# Nanobody variants against a DNA ligase BRCT domain

The target was the BRCT domain of DNA ligase from Lawsonia intracellularis.

Target sequence: TTKGFFTGKKLLFTGTLERPRAEMKRLAEEAGAIVMTGISHKLDYVIAGKNPGSKLNKAQELHISILDEPTFLQKLLIVL

Starting nanobody, numbered sequentially along the chain: DVQLVESGGGLVQAGGSLRLSCAASGFTFSTYIMYWGRQAPGKGREWVSGILSLGSVTAYASSVKGRFTISRDNAKNTLYLQMNNLKPEDTALYYCARAASSRYYKPRYRPLHWGQGTQVTVSS

A model of the two together, with the target as the first chain:
Amino acid sequence: TTKGFFTGKKLLFTGTLERPRAEMKRLAEEAGAIVMTGISHKLDYVIAGKNPGSKLNKAQELHISILDEPTFLQKLLIVL
Amino acid sequence: DVQLVESGGGLVQAGGSLRLSCAASGFTFSTYIMYWGRQAPGKGREWVSGILSLGSVTAYASSVKGRFTISRDNAKNTLYLQMNNLKPEDTALYYCARAASSRYYKPRYRPLHWGQGTQVTVSS
Repeated sequence: TTKGFFTGKKLLFTGTLERPRAEMKRLAEEAGAIVMTGISHKLDYVIAGKNPGSKLNKAQELHISILDEPTFLQKLLIVL
Repeated sequence: DVQLVESGGGLVQAGGSLRLSCAASGFTFSTYIMYWGRQAPGKGREWVSGILSLGSVTAYASSVKGRFTISRDNAKNTLYLQMNNLKPEDTALYYCARAASSRYYKPRYRPLHWGQGTQVTVSS
């Protein structure tokens, strides 16, 4: 069994990303992540692009870890 | 059939350099994240480096950062690892791996396709 940093993790993308949203979702799912559509306390990470709006505020209120797109892509490459 | 064939290993003195290649076939190479890993005798597999599908983002294990460089040539379906300033602790079987396709989505693990590896031996 092989694990990466995001394997089994629940993620939400919000805001404007440099890469297309569909590509980002595909990359996350290939790494074994679960991509969610809404904010909840069950999220492990929010990946925030530009102008993320109220979802970022809610993530902060729920103490969900927030990553920017470059950090997400770096961590996506980690395996073990 | 997915095939990953590593080459370029060998015996080298400490401080030396080697360039590993991984020839990929049987899939659309340019759409996949690729990795290098290694396995030293009597030890488990260790992730060494990864590279995004277009090569724009790379990552390295702390033990090799600054000495190893991952790259890819999508036109030649080839992944590379340039290894500089080699140390005896770099001695291992080095293998490349492809990320799982989207149809293999599973939340608890992430299966990879692995090559058979190329041996790198660094003498003191």

All structures and outcomes here were computed from models of the interface rather than measured.

## CDR2 and the target helix

The first trial, V57A, was predicted to hurt binding badly. In the starting design, Val57 of the binder's CDR2 loop rested against Leu73, Gln74 and Leu77 on a target helix. With alanine, the binder could not be placed reliably, perhaps because a lone methyl group covered too little of that largely hydrophobic surface.

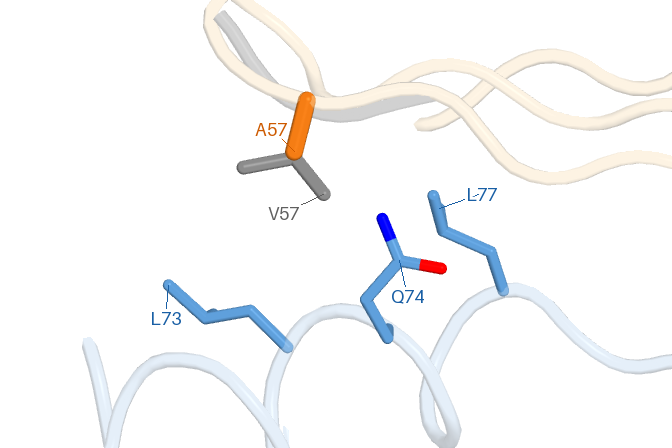
V57A laid onto the earlier pose, with the old side chain in gray, the new one in orange, and target Leu73, Gln74 and Leu77 in blue. Throughout, dashed lines are the polar contacts of just the one model drawn; the text follows the consensus of the predictions, so the two can differ.

With A59H, predicted affinity fell far below that of the start, which remained the incumbent, or best design so far. Ala59 in CDR2 had lain against target Leu77, and the histidine variant had no dependable pose. The ring may have needed more room than the helix allowed.

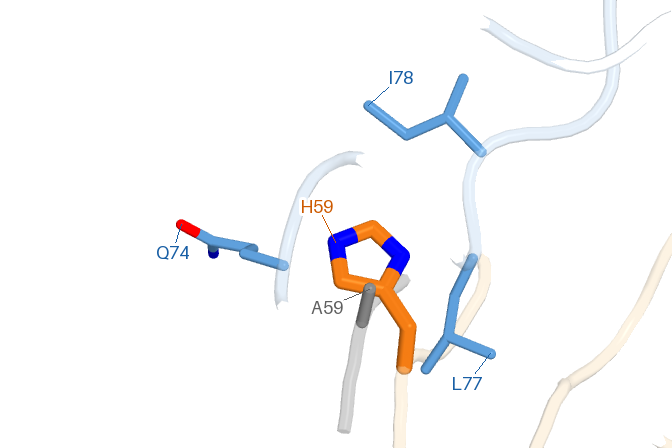
A59H beside target Gln74, Leu77 and Ile78.

## CDR1 and the beginning of CDR3

Following T31Q, the binder was expected to bind about as strongly as before. Thr31 in CDR1 had made no consistent contact, and glutamine only grazed target Arg26, while binder Arg110 lost its contact with target Ala31. The position appeared peripheral, and threonine stayed.

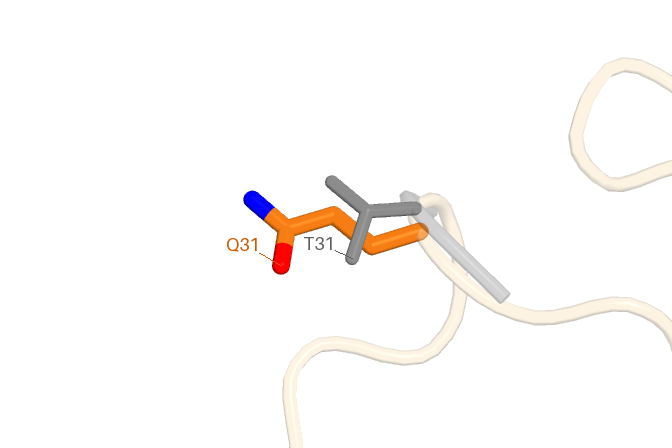
T31Q, with no target residue close enough to be drawn.

The I33N/S101R variant was a stronger predicted binder and became the incumbent. Asn33 in CDR1 leaned on target Leu77, as isoleucine had. In CDR3, Ser101 had lacked a steady partner, whereas arginine lay against target Glu30 and formed a salt bridge with it, despite the nearby positive charge of target Arg26. That pairing was a plausible source of the gain, though this trial could not separate the two substitutions.

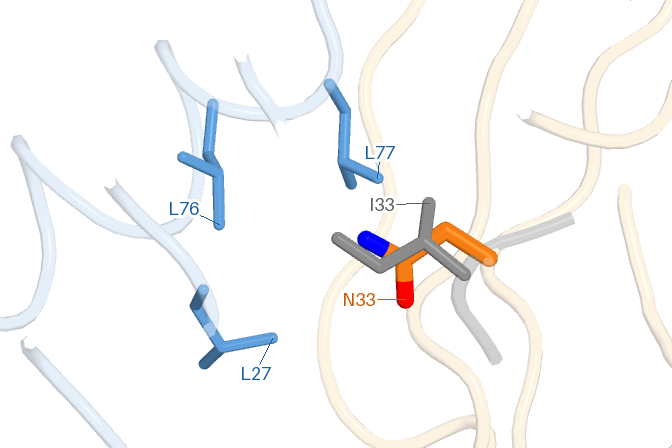
I33N with target Leu27, Leu76 and Leu77.

Swapping in R101G left a weaker predicted binder. Glycine gave up the packing and salt bridge with target Glu30, and the pose shifted: binder Ala59 met target Gln74, while binder Val57 parted from target Leu77. Because Asn33 was unchanged, this suggested that Arg101 mattered in its own right, although glycine's flexibility may have added to the loss.

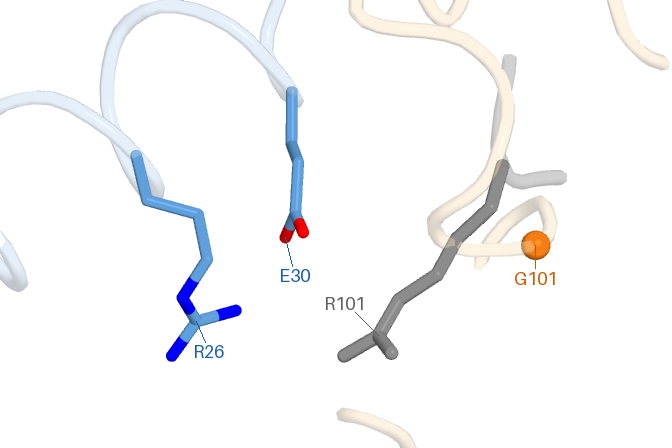
R101G with target Arg26 and Glu30.

## Contacts across the three loops

V57F looked very damaging to modelled binding. Valine had fitted against target Leu73, Gln74 and Leu77, but phenylalanine yielded no trustworthy pose. Since the smaller alanine had also fared poorly, the site seemed to require a particular shape as well as hydrophobicity.

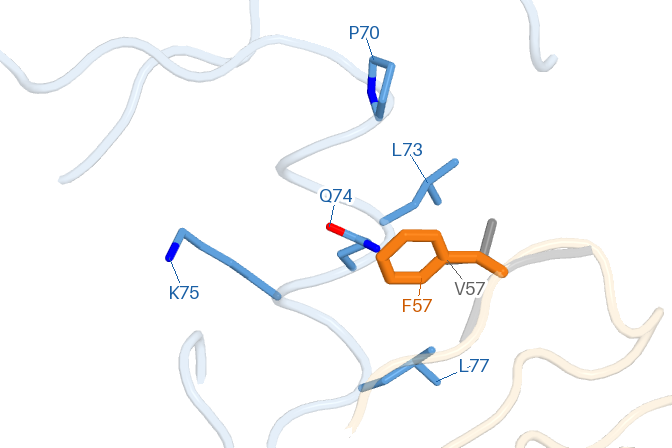
V57F laid onto the earlier pose, near target Pro70, Leu73, Gln74 and Leu77.

For R101M/Y109E, computed affinity dropped steeply from the incumbent's. Methionine removed the charge that had paired with target Glu30, and glutamate replaced a CDR3 tyrosine that had touched target Thr1. No reliable complex emerged, so the cost could not be divided between them.

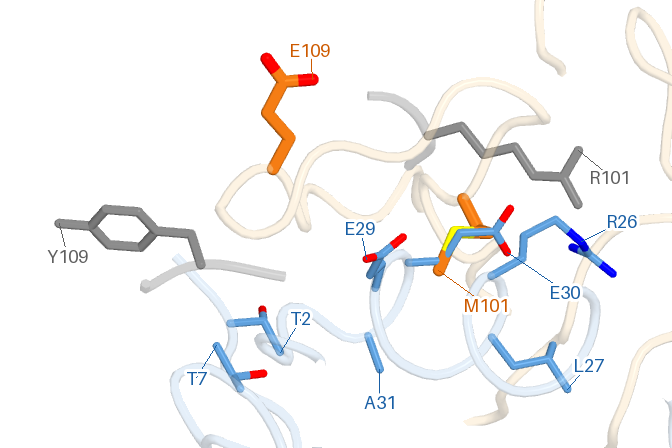
R101M/Y109E laid onto the earlier pose, near target Thr2, Arg26, Glu29 and Glu30.

After N33E/A59R, the binder was predicted to bind far more weakly. Both original residues had contacted target Leu77, and the variant's placement was uncertain. Burying charges beside a leucine is generally costly, and arginine, like histidine before it, may have been too large for position 59. Neither substitution was tested alone.

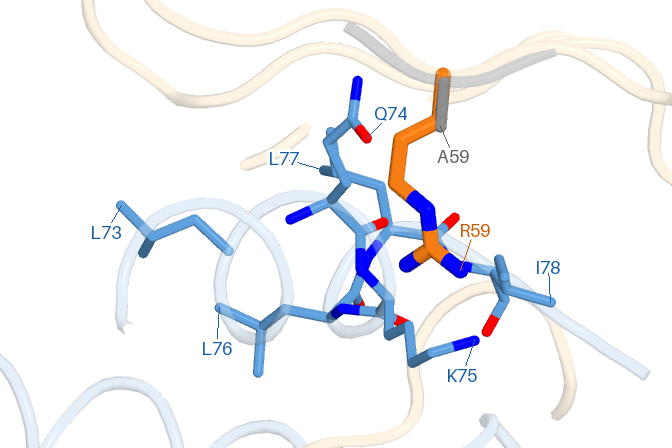
A59R laid onto the earlier pose, along target Leu73 through Ile78.

## Binder positions 54 and 35

The L54D variant was a stronger binder than the incumbent in the predictions and was carried forward. Leu54 in CDR2 had found no lasting contact, while aspartate formed a salt bridge with target Arg19. The gain probably came from turning an idle hydrophobic side chain into a partner for that positive charge.

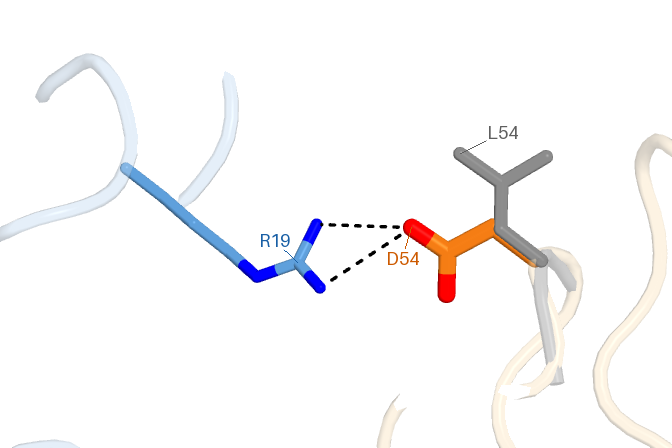
L54D beside target Arg19.

Introducing Y35F/D54Y made for a much weaker predicted binder. Phe35 in CDR1 kept tyrosine's contacts with target Leu77 and Val79. Tyr54 traded the salt bridge for packing against target Arg19 and a hydrogen bond to target Glu23, and binder Leu52 reached target Leu77. Losing the charge pair may have outweighed these additions, but the missing hydroxyl at position 35 could also have mattered.

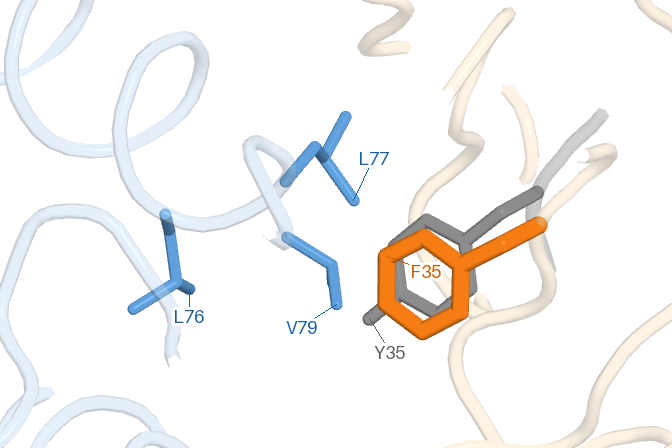
Y35F with target Leu76, Leu77 and Val79.

## Further along CDR3

L112A appeared to help modelled binding greatly, and this variant became the incumbent. Leu112 had pressed against target Thr2 and Val79, whereas alanine merely brushed Thr2. The pose shifted, bringing binder Leu52 against target Leu77 and binder Arg101 against target Glu30, away from the like charge of target Arg26. Meanwhile, binder Tyr35 and Arg110 lost their packing against target Leu77 and Glu30, respectively. Trimming the leucine may have let the whole nanobody settle more comfortably.

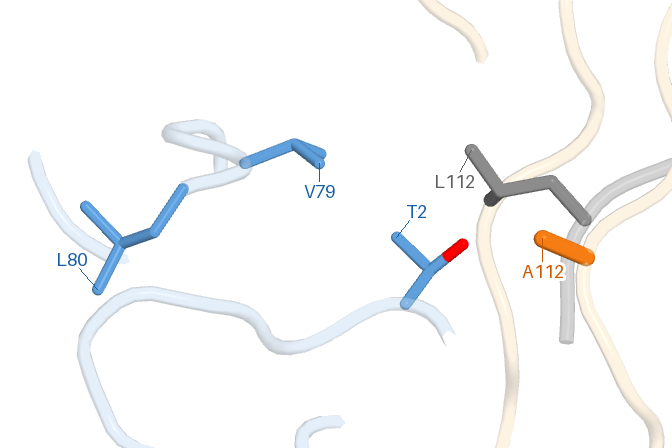
L112A with target Thr2, Val79 and Leu80.

With Y104K, predicted affinity stayed about level, and the substitution was not kept. Tyr104 had rested on target Glu29, while lysine found no steady partner despite its complementary charge. The aromatic contact therefore seemed dispensable.

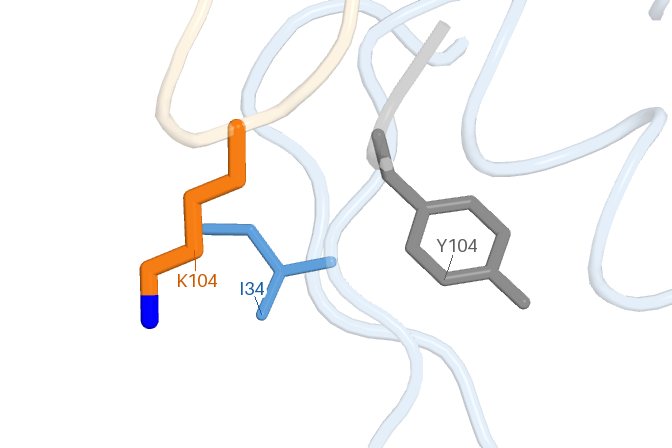
Y104K with the old binder laid onto the new pose, near target Ile34.

## CDR2 around target Leu77

Following V57A/Y109F, the binder was expected to bind much more weakly. Ala57 retained target Leu73 but no longer reached Gln74 or Leu77, and binder Tyr35 replaced Leu52 as a partner of target Leu77. Binder position 109 skimmed target Thr2 with either ring. The contacts pointed toward position 57, without isolating it.

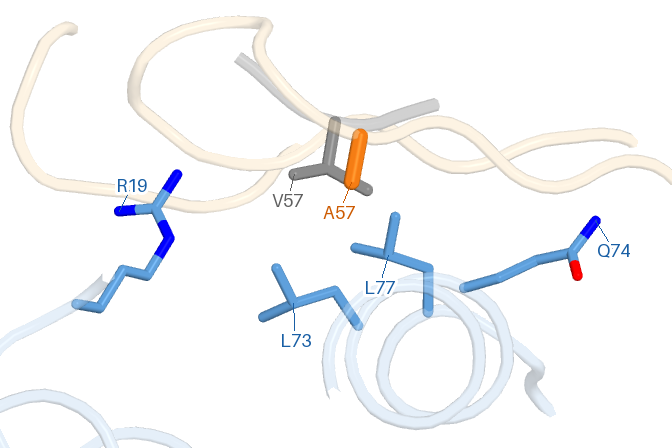
V57A from the double substitution, with target Arg19, Leu73, Gln74 and Leu77.

The G50E variant was a far weaker predicted binder than the incumbent. Gly50 in CDR2 had made only glancing contact with target Leu77, and glutamate left no convincing pose. Glycine may have been providing space for the leucine, which a long, charged side chain would crowd.

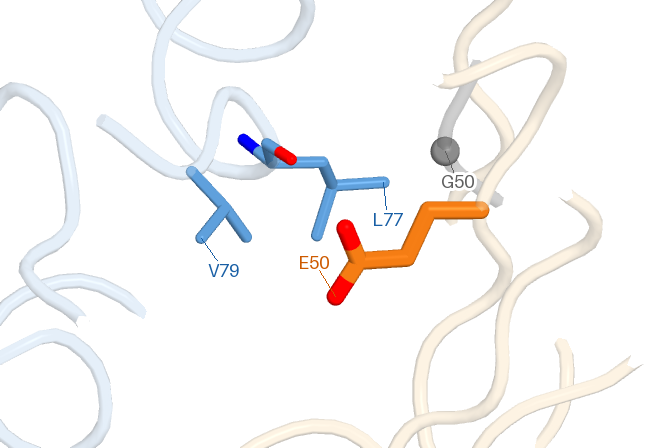
G50E with target Leu77 and Val79.

Swapping V57A alone into the incumbent left a much weaker modelled binder. Alanine again held only target Leu73, and target Leu77 again exchanged binder Leu52 for Tyr35. Binder Arg101 regained its salt bridge with target Glu30, along with its proximity to target Arg26. Shortening Val57 was thus enough for a large loss without Y109F.

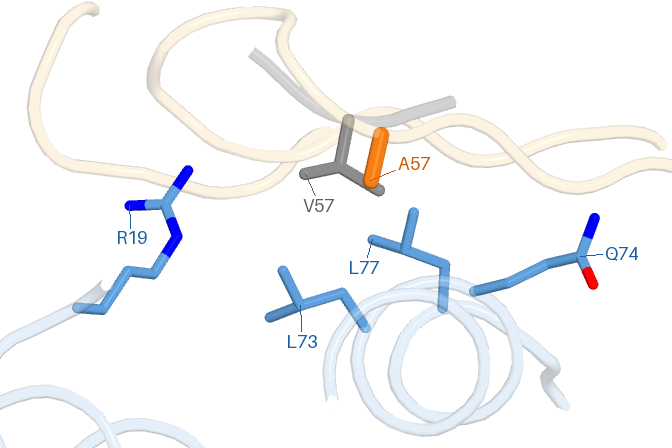
V57A with target Arg19, Leu73, Gln74 and Leu77.

I51V/V57M was predicted to hurt binding severely. Val51, like isoleucine, lightly touched target Leu77, and Met57 kept valine's partners, target Leu73, Gln74 and Leu77. The pose moved and binder Ala59 lost target Gln74, but these modest changes did not explain so large a drop.

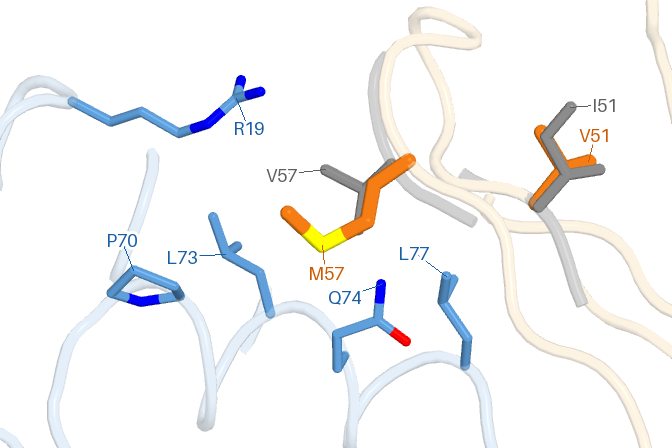
I51V/V57M with target Arg19, Pro70, Leu73, Gln74 and Leu77.

## The whole interface

The best design carried I33N/L54D/S101R/L112A. It ranked far above the start in predicted binding and had a confidently modelled interface.

Final sequence: DVQLVESGGGLVQAGGSLRLSCAASGFTFSTYNMYWGRQAPGKGREWVSGILSDGSVTAYASSVKGRFTISRDNAKNTLYLQMNNLKPEDTALYYCARAARSRYYKPRYRPAHWGQGTQVTVSS

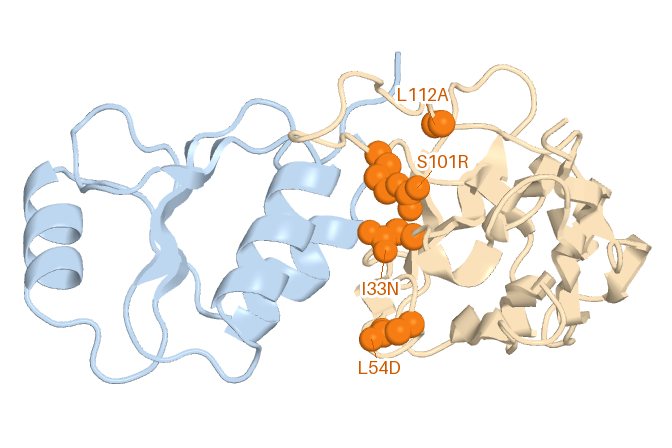
The final complex, with the target in pale blue, the binder in pale orange and the side chains that differ from the start as orange spheres.

The predictions favored a binder that closely surrounded target Leu77, here with Asn33, Trp47, Leu52, Val57 and Ala59. Trp47, a framework residue that was never varied, also hydrogen-bonded to that leucine's backbone and joined binder Tyr35 against target Val79. The preferred side chains were compact: valine at 57, glycine at 50 and alanine at 59.

Around this core, the models favored complementary charges and hydrogen bonds. Binder Arg101 lay against target Glu30, whose backbone bonded to that of binder Ser102, and binder Ser56 hydrogen-bonded to target Arg19. Aspartate was preferred at 54, although its salt bridge to Arg19 was not among the final design's main contacts. At 112, a small alanine did much better than leucine.

The predictions argued against shrinking or enlarging Val57, putting bulk or charge at 50 or 59, and giving up Arg101. Replacing Asp54 and Tyr35 together was also costly, while the substitutions tried at 31 and 104 made little difference.